Q: The target is a NirD/YgiW/YdeI family stress tolerance protein from a Myxococcales bacterium.

Target sequence: MLKITGTVRKTDLEGGSYTFVTDQGVTYQLDGGGSDLLKDGVRAEIAGAIAEGKMGIAMMGDIFEVKSYKII

Starting antibody Fv, numbered sequentially along each chain: VH: QVQLLQSGAELVRPGASVTLSCKASGYYFILFPMHWVKQTPVRGLDWIGAFKPTRDKSASNQKVKGRAILTADKSSSTAYMELRSLTSEDSAVYYCTRFNFHIPFDVWGTGTTVTVSS VL: DVLMTQTPLSLPVSLGGQASISCRSSQSLVDSNGKTYLEWYLQKPGQSPKLLIYKVSNRFSGVPDRFSGSGSGTDFTLKISRVETEDLGVYYCFQASEDSVTFGGGTKLEIK

Predicted structure:
Amino acid sequence: MLKITGTVRKTDLEGGSYTFVTDQGVTYQLDGGGSDLLKDGVRAEIAGAIAEGKMGIAMMGDIFEVKSYKII
Amino acid sequence: QVQLLQSGAELVRPGASVTLSCKASGYYFILFPMHWVKQTPVRGLDWIGAFKPTRDKSASNQKVKGRAILTADKSSSTAYMELRSLTSEDSAVYYCTRFNFHIPFDVWGTGTTVTVSS
Amino acid sequence: DVLMTQTPLSLPVSLGGQASISCRSSQSLVDSNGKTYLEWYLQKPGQSPKLLIYKVSNRFSGVPDRFSGSGSGTDFTLKISRVETEDLGVYYCFQASEDSVTFGGGTKLEIK
């Protein structure tokens, strides 16, 4: 279970694409999270796992699977 | 709006190389992998490979292993595919398309026709 | 690799009629997280492919509700009710799984 802090970014309007830019500058695509998290500019601490070890998923991007979060 | 604009048609000889470009606009280029898809009348759409800008990582179809070089210039938001040692089997339309985790292949490029002839 | 078998290869249909296109995978497309990445694309003559349906049954923005996707596991279907001339072209299914990414062979929808 990883905990990271950063800012949610909406990258385009279609399909609700949301990413999370950590305070260290690492960027993930978000899998999960509620509507209160998935808004452009929201700062949060998110807890979960990085999806890894799979070729199809590896070609989807860097994905963070959100298990829980706290808006800050 | 999100757009993927591809370079113009190429006429090349067997044995040569070609580099195709795909310029992205309207989104954060580095966040999403760029995929390349080949299209011929006989086989339809056939996945070539992908490049992940966040990691400078690529993967490609075994059919093009060692011949396809997938790169990007992050400052110009442009993806590149170089195909080497071309044969007539490489004559096709090539598309770039981005992979959006939430809505896969939601945006496609304009396509580049490559014709390999002697 | 996952094989995607798409049938029929050619589908003649009357205007206003219905069309049904099948896509079958050589193995289950349910991933380890219970998700299925099965999409449908339409390519009209002279155009790039365009997304119709993502994740089995979700219509992409701007796609009319006469398009519907369904299925699970290895069997998936695209249905088109009240076929119009703008629906003509080649339909492709697509899968992204843990092992590979694969397109189906295509189905040409045409007026009979």
């Amino acid at each position: 279970m990883l905990k990271i802090t950063g800012t949610v970014r909406k990258t385009d309007l279609e399909g609700g694409s949301y990413t999370f830019v950590t305070d260290q500058g690492v960027t993930y695509q978000l899998d999960g999270g509620g509507s209160d998290l998935l808004k452009d500019g929201v700062r949060a601490e998110i807890a979960g796992a990085i999806a890894e070890g799979k070729m199809g998923i590896a070609m989807m991007g860097d994905i963070f699977e959100v298990k829980s979060y706290k808006i800050i | 709006q999100v757009q993927l604009l591809q370079s113009g048609a190429e006429l090349v000889r067997p044995g040569a190389s070609v580099t195709l470009s795909c310029k992205a606009s309207g989104y954060y280029f580095i966040l999403f992998p760029m995929h390349w898809v080949k299209q011929t009348p006989v086989r339809g759409l056939d996945w070539i490979g992908a490049f992940k800008p966040t990691r400078d990582k690529s993967a490609s179809n075994q059919k093009v292993k060692g011949r396809a070089i997938l790169t990007a210039d992050k400052s110009s938001s442009t993806a590149y595919m170089e195909l080497r040692s071309l044969t007539s089997e490489d004559s096709a339309v090539y598309y770039c398309t981005r992979f959006n985790f939430h809505i896969p292949f939601d945006v496609w490029g304009t396509g580049t026709t490559v014709t390999v002839s002697s | 690799d996952v094989l995607m078998t798409q049938t029929p290869l050619s589908l003649p249909v009357s205007l206003g009629g219905q069309a049904s296109i099948s896509c079958r995978s050589s193995q289950s497309l349910v991933d380890s997280n219970g998700k299925t990445y099965l999409e449908w694309y339409l390519q009209k003559p002279g155009q790039s492919p365009k997304l119709l349906i993502y994740k089995v049954s979700n219509r992409f923005s701007g796609v009319p509700d006469r398009f519907s996707g369904s299925g699970s596991g290895t069997d998936f279907t695209l249905k088109i009710s009240r076929v119009e001339t703008e629906d003509l072209g080649v339909y492709y299914c697509f899968q992204a799984s843990e092992d590979s990414v694969t397109f189906g062979g295509g189905t040409k929808l045409e007026i009979k």

A: All structures and binding outcomes here are computed predictions, not laboratory measurements.

Q: The first trial is heavy-chain R98Y in CDR-H3. What happens?

A: Arg98 has no assignable contacts, since the starting design cannot be placed reliably on the target. The variant ranks worse. Its placement is also uncertain, so contacts offer no explanation.

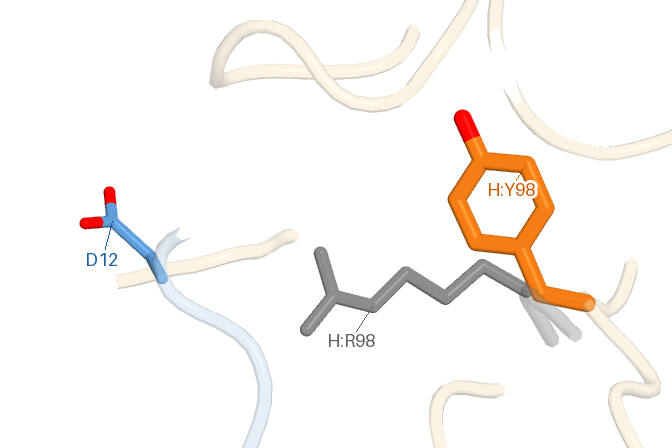
Heavy-chain R98Y with target Asp12, with the old side chain gray, the new one orange and the target blue. Here and below, any dashes link polar atoms that lie close in one sampled model; the text counts only contacts that most of the models share.

Q: And heavy-chain G26E in CDR-H1?

A: Gly26 likewise has no known partner. The ranking is essentially unchanged, the pose stays unresolved, and the replacement is not kept.

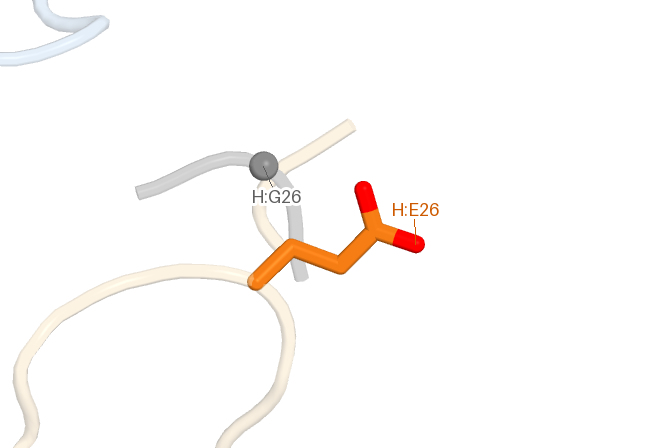
Heavy-chain G26E, with no target residue near enough to draw.

Q: What about heavy-chain F99K + light-chain N33K?

A: Neither Phe99 in CDR-H3 nor Asn33 in CDR-L1 has dependable contacts. Predicted affinity is lower with the lysines. Without a trustworthy pose, the cause is unclear.

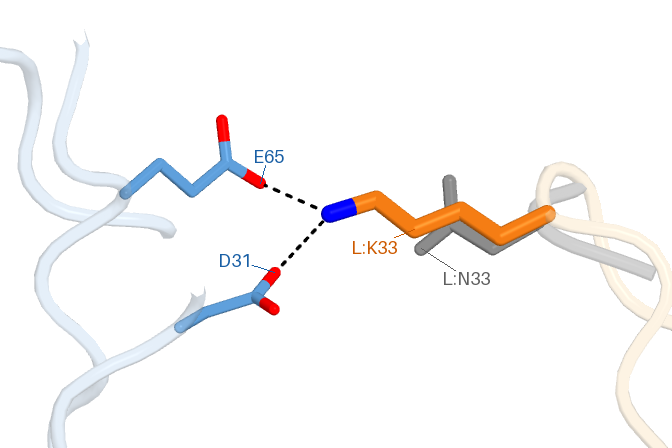
Light-chain N33K with target Asp31 and Glu65, the old binder laid onto the new pose.

Q: How does light-chain V101F in CDR-L3 fare?

A: Val101 has no established contacts either. This variant ranks better and becomes the working design. A credible pose emerges, with Phe101 against the target's Met55, Gly56, Met59 and Met60. Flexible methionines mold well around aromatic rings, so phenylalanine probably anchors this helical patch where valine is too short.

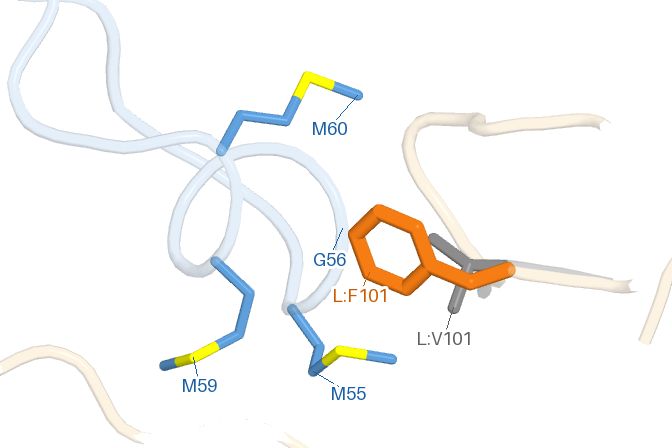
Light-chain V101F with target Met55, Gly56, Met59 and Met60.

Q: Next is heavy-chain F105L + light-chain Y37R.

A: Neither Phe105 in CDR-H3 nor Tyr37 in CDR-L1 touches the target consistently. The pair is superior by the score and joins the working design. Leu105 still has no stable partner, but Arg37 lies against target Met60, plausibly using its long hydrocarbon stem. Heavy-chain Phe32 and Asn100 also reach target Leu13, while some other packing is lost. This trial cannot divide the credit between the replacements.

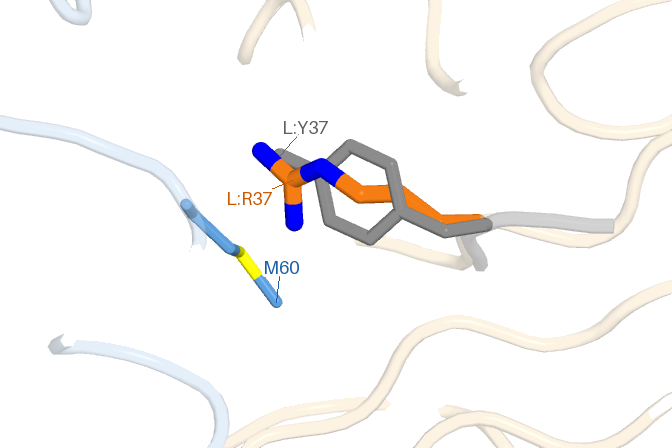
Light-chain Y37R with target Met60.

Q: What does heavy-chain N100F do?

A: Asn100, in CDR-H3, rests on target Leu13. The replacement ranks worse. Phe100 meets the target's Asp12 and Ser17 instead, and heavy-chain Lys52 loses its hydrogen bond to the backbone of target Gly61. A bulky ring may suit these polar neighbors poorly.

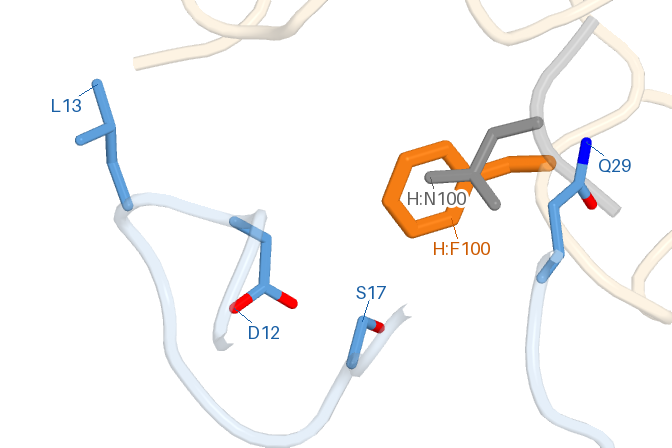
Heavy-chain N100F with target Asp12, Leu13, Ser17 and Gln29.

Q: And light-chain A96L in CDR-L3?

A: Ala96 only grazes target Met60. With leucine, predicted affinity is lower. The contact remains marginal, while heavy-chain Lys52 loses its hold on target Met59 and Gly61. The added bulk seems to disturb the fit without adding useful packing.

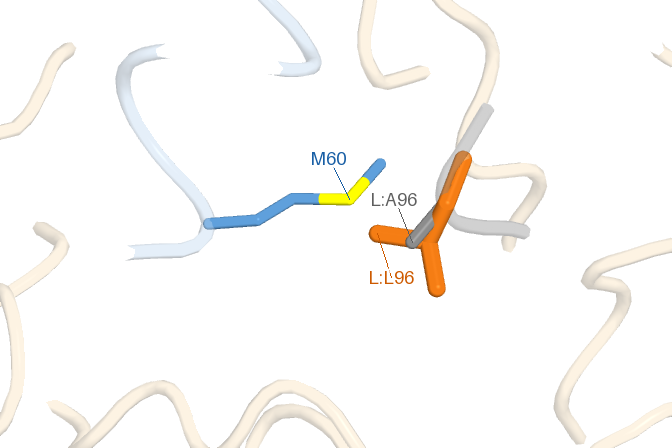
Light-chain A96L with target Met60.

Q: What comes of light-chain R37Y + F101V?

A: Arg37 touches target Met60, and Phe101 covers the patch from Met55 to Met60. Restoring both starting residues ranks far worse, and the pose becomes unreliable again. Heavy-chain Leu105 evidently cannot sustain the modelled interface without them.

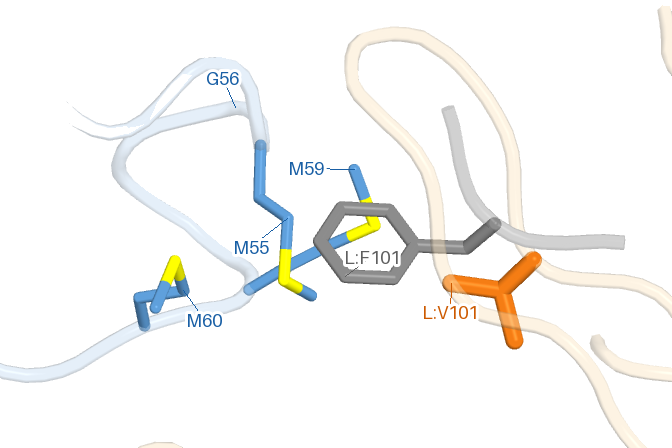
Light-chain F101V with target Met55, Gly56, Met59 and Met60.

Q: How about heavy-chain R98N + light-chain S97I?

A: Arg98 forms a salt bridge with target Asp12 and leans on Leu13. Ser97, in CDR-L3, brushes the target's Gly56, Ile57 and Met60. The variant is far inferior by the score and has no dependable pose. Losing the charge pair or crowding the helix with a branched side chain could each be responsible.

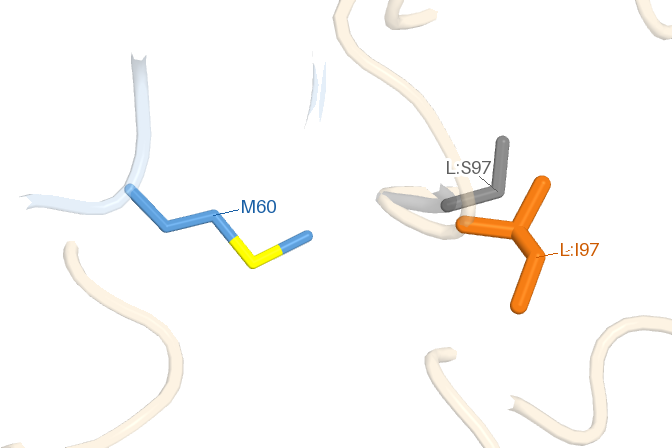
Light-chain S97I with target Met60, the variant laid onto the earlier design's pose.

Q: And heavy-chain Y27N + D106E?

A: Tyr27 in CDR-H1 lightly touches target Asp12, as Asp106 in CDR-H3 does Leu13. Predicted affinity is much lower. Neither new residue keeps a consistent contact, and the pose shifts, taking heavy-chain Phe99 off target Met60 and heavy-chain Leu31 off Gln29, though other contacts form. One or both original residues may help shape the loops.

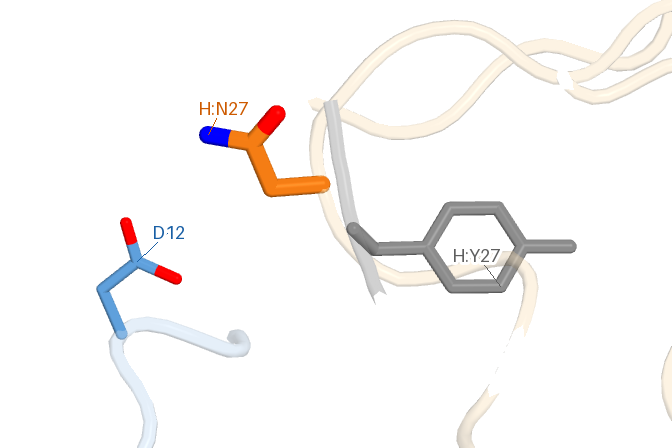
Heavy-chain Y27N with target Asp12.

Q: What happens with heavy-chain T54S + F99L?

A: Thr54 in CDR-H2 both packs against and hydrogen-bonds to target Asp62, while Phe99 sits on Met60. This combination ranks better and is carried into the working design. Ser54 keeps the hydrogen bond, Leu99 keeps the methionine contact, and heavy-chain Leu31 now reaches target Thr19. Smaller side chains with similar chemistry may let the surfaces settle together, although neither replacement is tested alone.

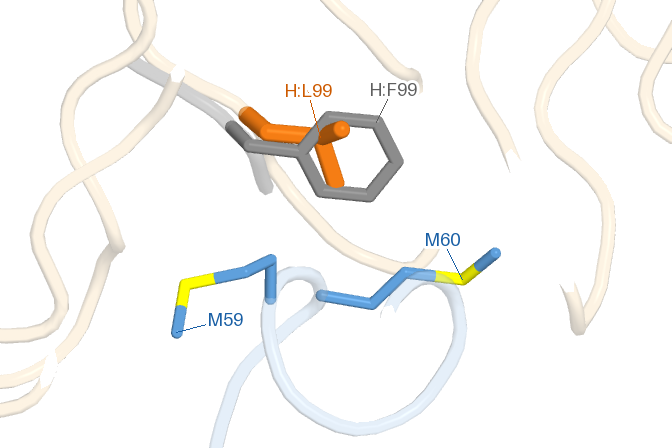
Heavy-chain F99L with target Met59 and Met60.

Q: What about heavy-chain P33I in CDR-H1?

A: Pro33 nestles against the target's Met59, Met60 and Gly61. Isoleucine is inferior by the score. It retains the methionines but loses Gly61, and neighboring contacts with target Gln29 rearrange. Proline's compact, rigid ring probably fits the end of the helix more closely.

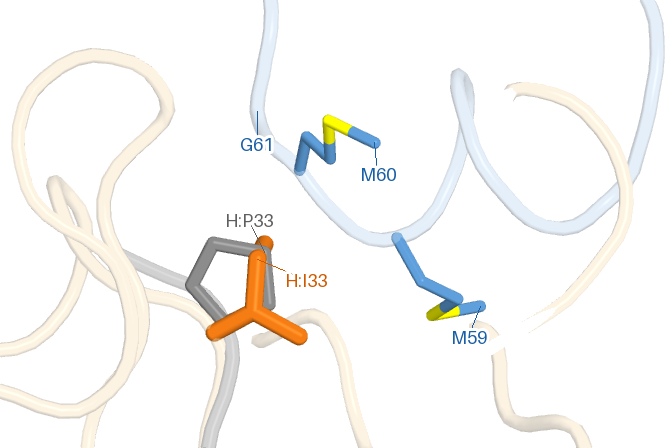
Heavy-chain P33I with target Met59, Met60 and Gly61.

Q: Next is light-chain R37Y + D99L.

A: Arg37 rests on target Met60, and Asp99 in CDR-L3 packs against Lys54 and forms a salt bridge with it. The pair ranks far worse. Tyr37 still touches Met60, Leu99 moves to Met55, and light-chain Glu98 takes over the salt bridge. Heavy-chain Trp47, Ala50 and Ala59 lose packing on target Met55 or Met59, suggesting a looser grip on the helix.

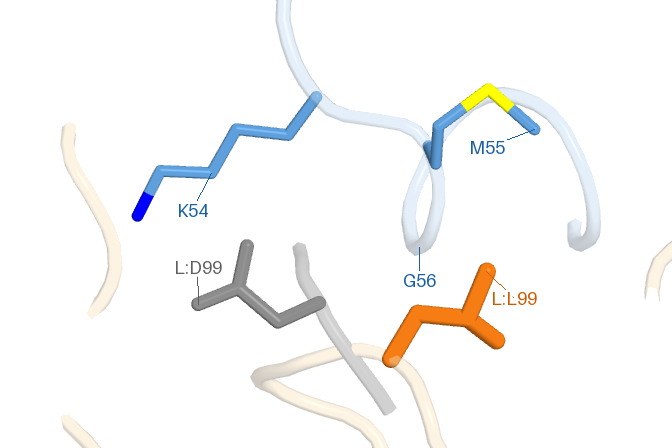
Light-chain D99L with target Lys54, Met55 and Gly56.

Q: How does heavy-chain F32Y + light-chain S97L fare?

A: Phe32 in CDR-H1 lies on target Gln29, and Ser97 skims the helix at Gly56, Ile57 and Met60. Predicted affinity is far lower. Tyr32 adds a contact with target Leu13, but Leu97 only brushes Gly56. Light-chain Glu98 loses its backbone hydrogen bond to target Ile57, and light-chain Asp99 lets go of Lys54. Bulk at position 97 may displace CDR-L3, which would fit the isoleucine trial, but both trials include another replacement.

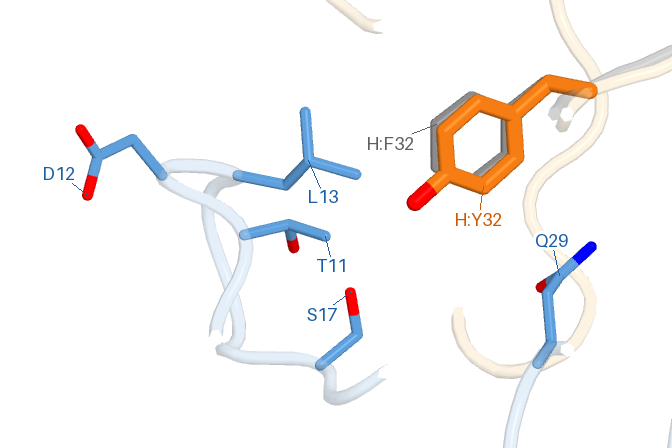
Heavy-chain F32Y with target Thr11, Asp12, Leu13, Ser17 and Gln29.

Q: And heavy-chain L31I in CDR-H1?

A: Leu31 touches the target's Thr19 and Gln29, with a backbone hydrogen bond to the latter. The ranking is about level, so the working design keeps leucine. Ile31 preserves these contacts and adds target Thr27, while heavy-chain Asp106 comes near the like-charged Asp12. Either aliphatic shape appears to suit this strand surface.

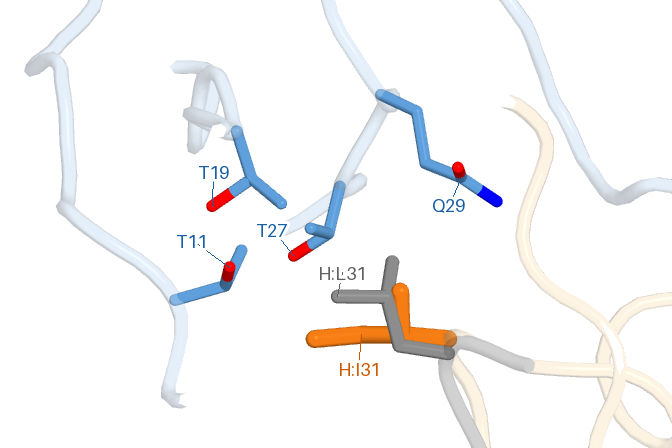
Heavy-chain L31I with target Thr11, Thr19, Thr27 and Gln29.

Q: What does light-chain D99L do alone?

A: Asp99 pairs its negative charge with target Lys54. The variant ranks worse. Leu99 still lies against the lysine but cannot form the salt bridge, which likely explains the loss. The drop is smaller than with R37Y included, suggesting that light-chain Arg37 makes its own contribution.

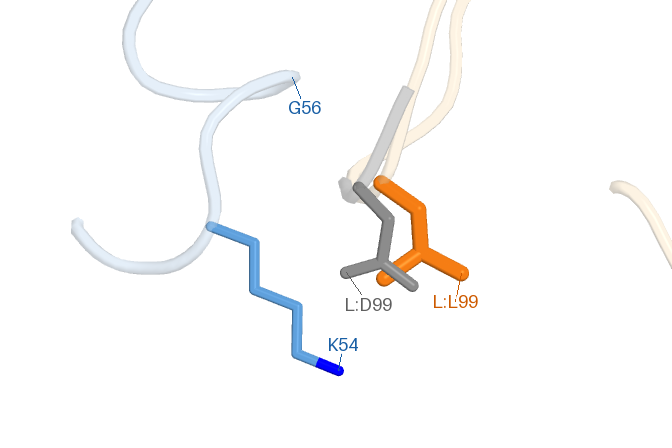
Light-chain D99L with target Lys54 and Gly56.

Q: Which design is best overall?

A: It is the working design with heavy-chain T54S + F99L + F105L and light-chain Y37R + V101F. It ranks far better than the start, and its predicted interface is moderately confident.

Its sequence is: VH: QVQLLQSGAELVRPGASVTLSCKASGYYFILFPMHWVKQTPVRGLDWIGAFKPSRDKSASNQKVKGRAILTADKSSSTAYMELRSLTSEDSAVYYCTRLNFHIPLDVWGTGTTVTVSS VL: DVLMTQTPLSLPVSLGGQASISCRSSQSLVDSNGKTRLEWYLQKPGQSPKLLIYKVSNRFSGVPDRFSGSGSGTDFTLKISRVETEDLGVYYCFQASEDSFTFGGGTKLEIK

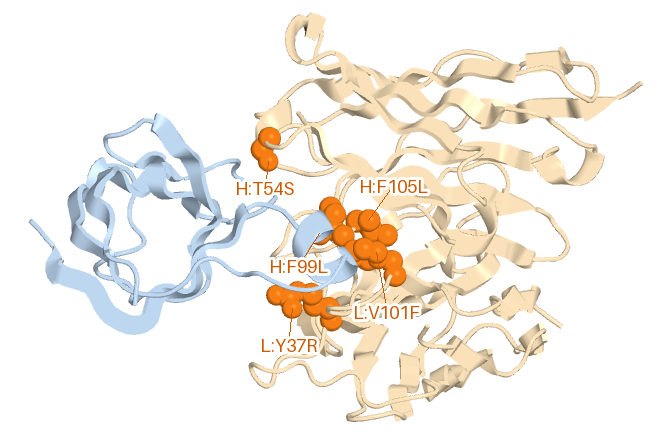
The whole final complex, with the target pale blue, the binder pale orange and the side chains that differ from the start as orange spheres.

Q: What does this target want from a binder?

A: The predictions favor a close nonpolar fit around the target's Met55, Met59 and Met60. The clearest gain comes from an aromatic ring at light-chain position 101. Compact heavy-chain Pro33, aliphatic heavy-chain Leu99 and the long light-chain Arg37 also meet this helix. Heavy-chain Trp47, Ala50, Ala59 and Phe101 add packing, though they are never varied.

Around that patch, the predictions favor complementary charges, notably light-chain Asp99 for target Lys54 and probably heavy-chain Arg98 for Asp12. In the final model, target Asp62 pairs with heavy-chain Lys52 and Arg55, both untested, and accepts a hydrogen bond from heavy-chain Ser54. Leucine or isoleucine serves at heavy-chain position 31, beside target Thr19 and Gln29.

The predictions disfavor removing the tested charges or adding bulk at heavy-chain positions 33 and 100 or light-chain position 96. On evidence from paired replacements only, they also argue against enlarging light-chain Ser97 or changing heavy-chain Tyr27 and Asp106 together.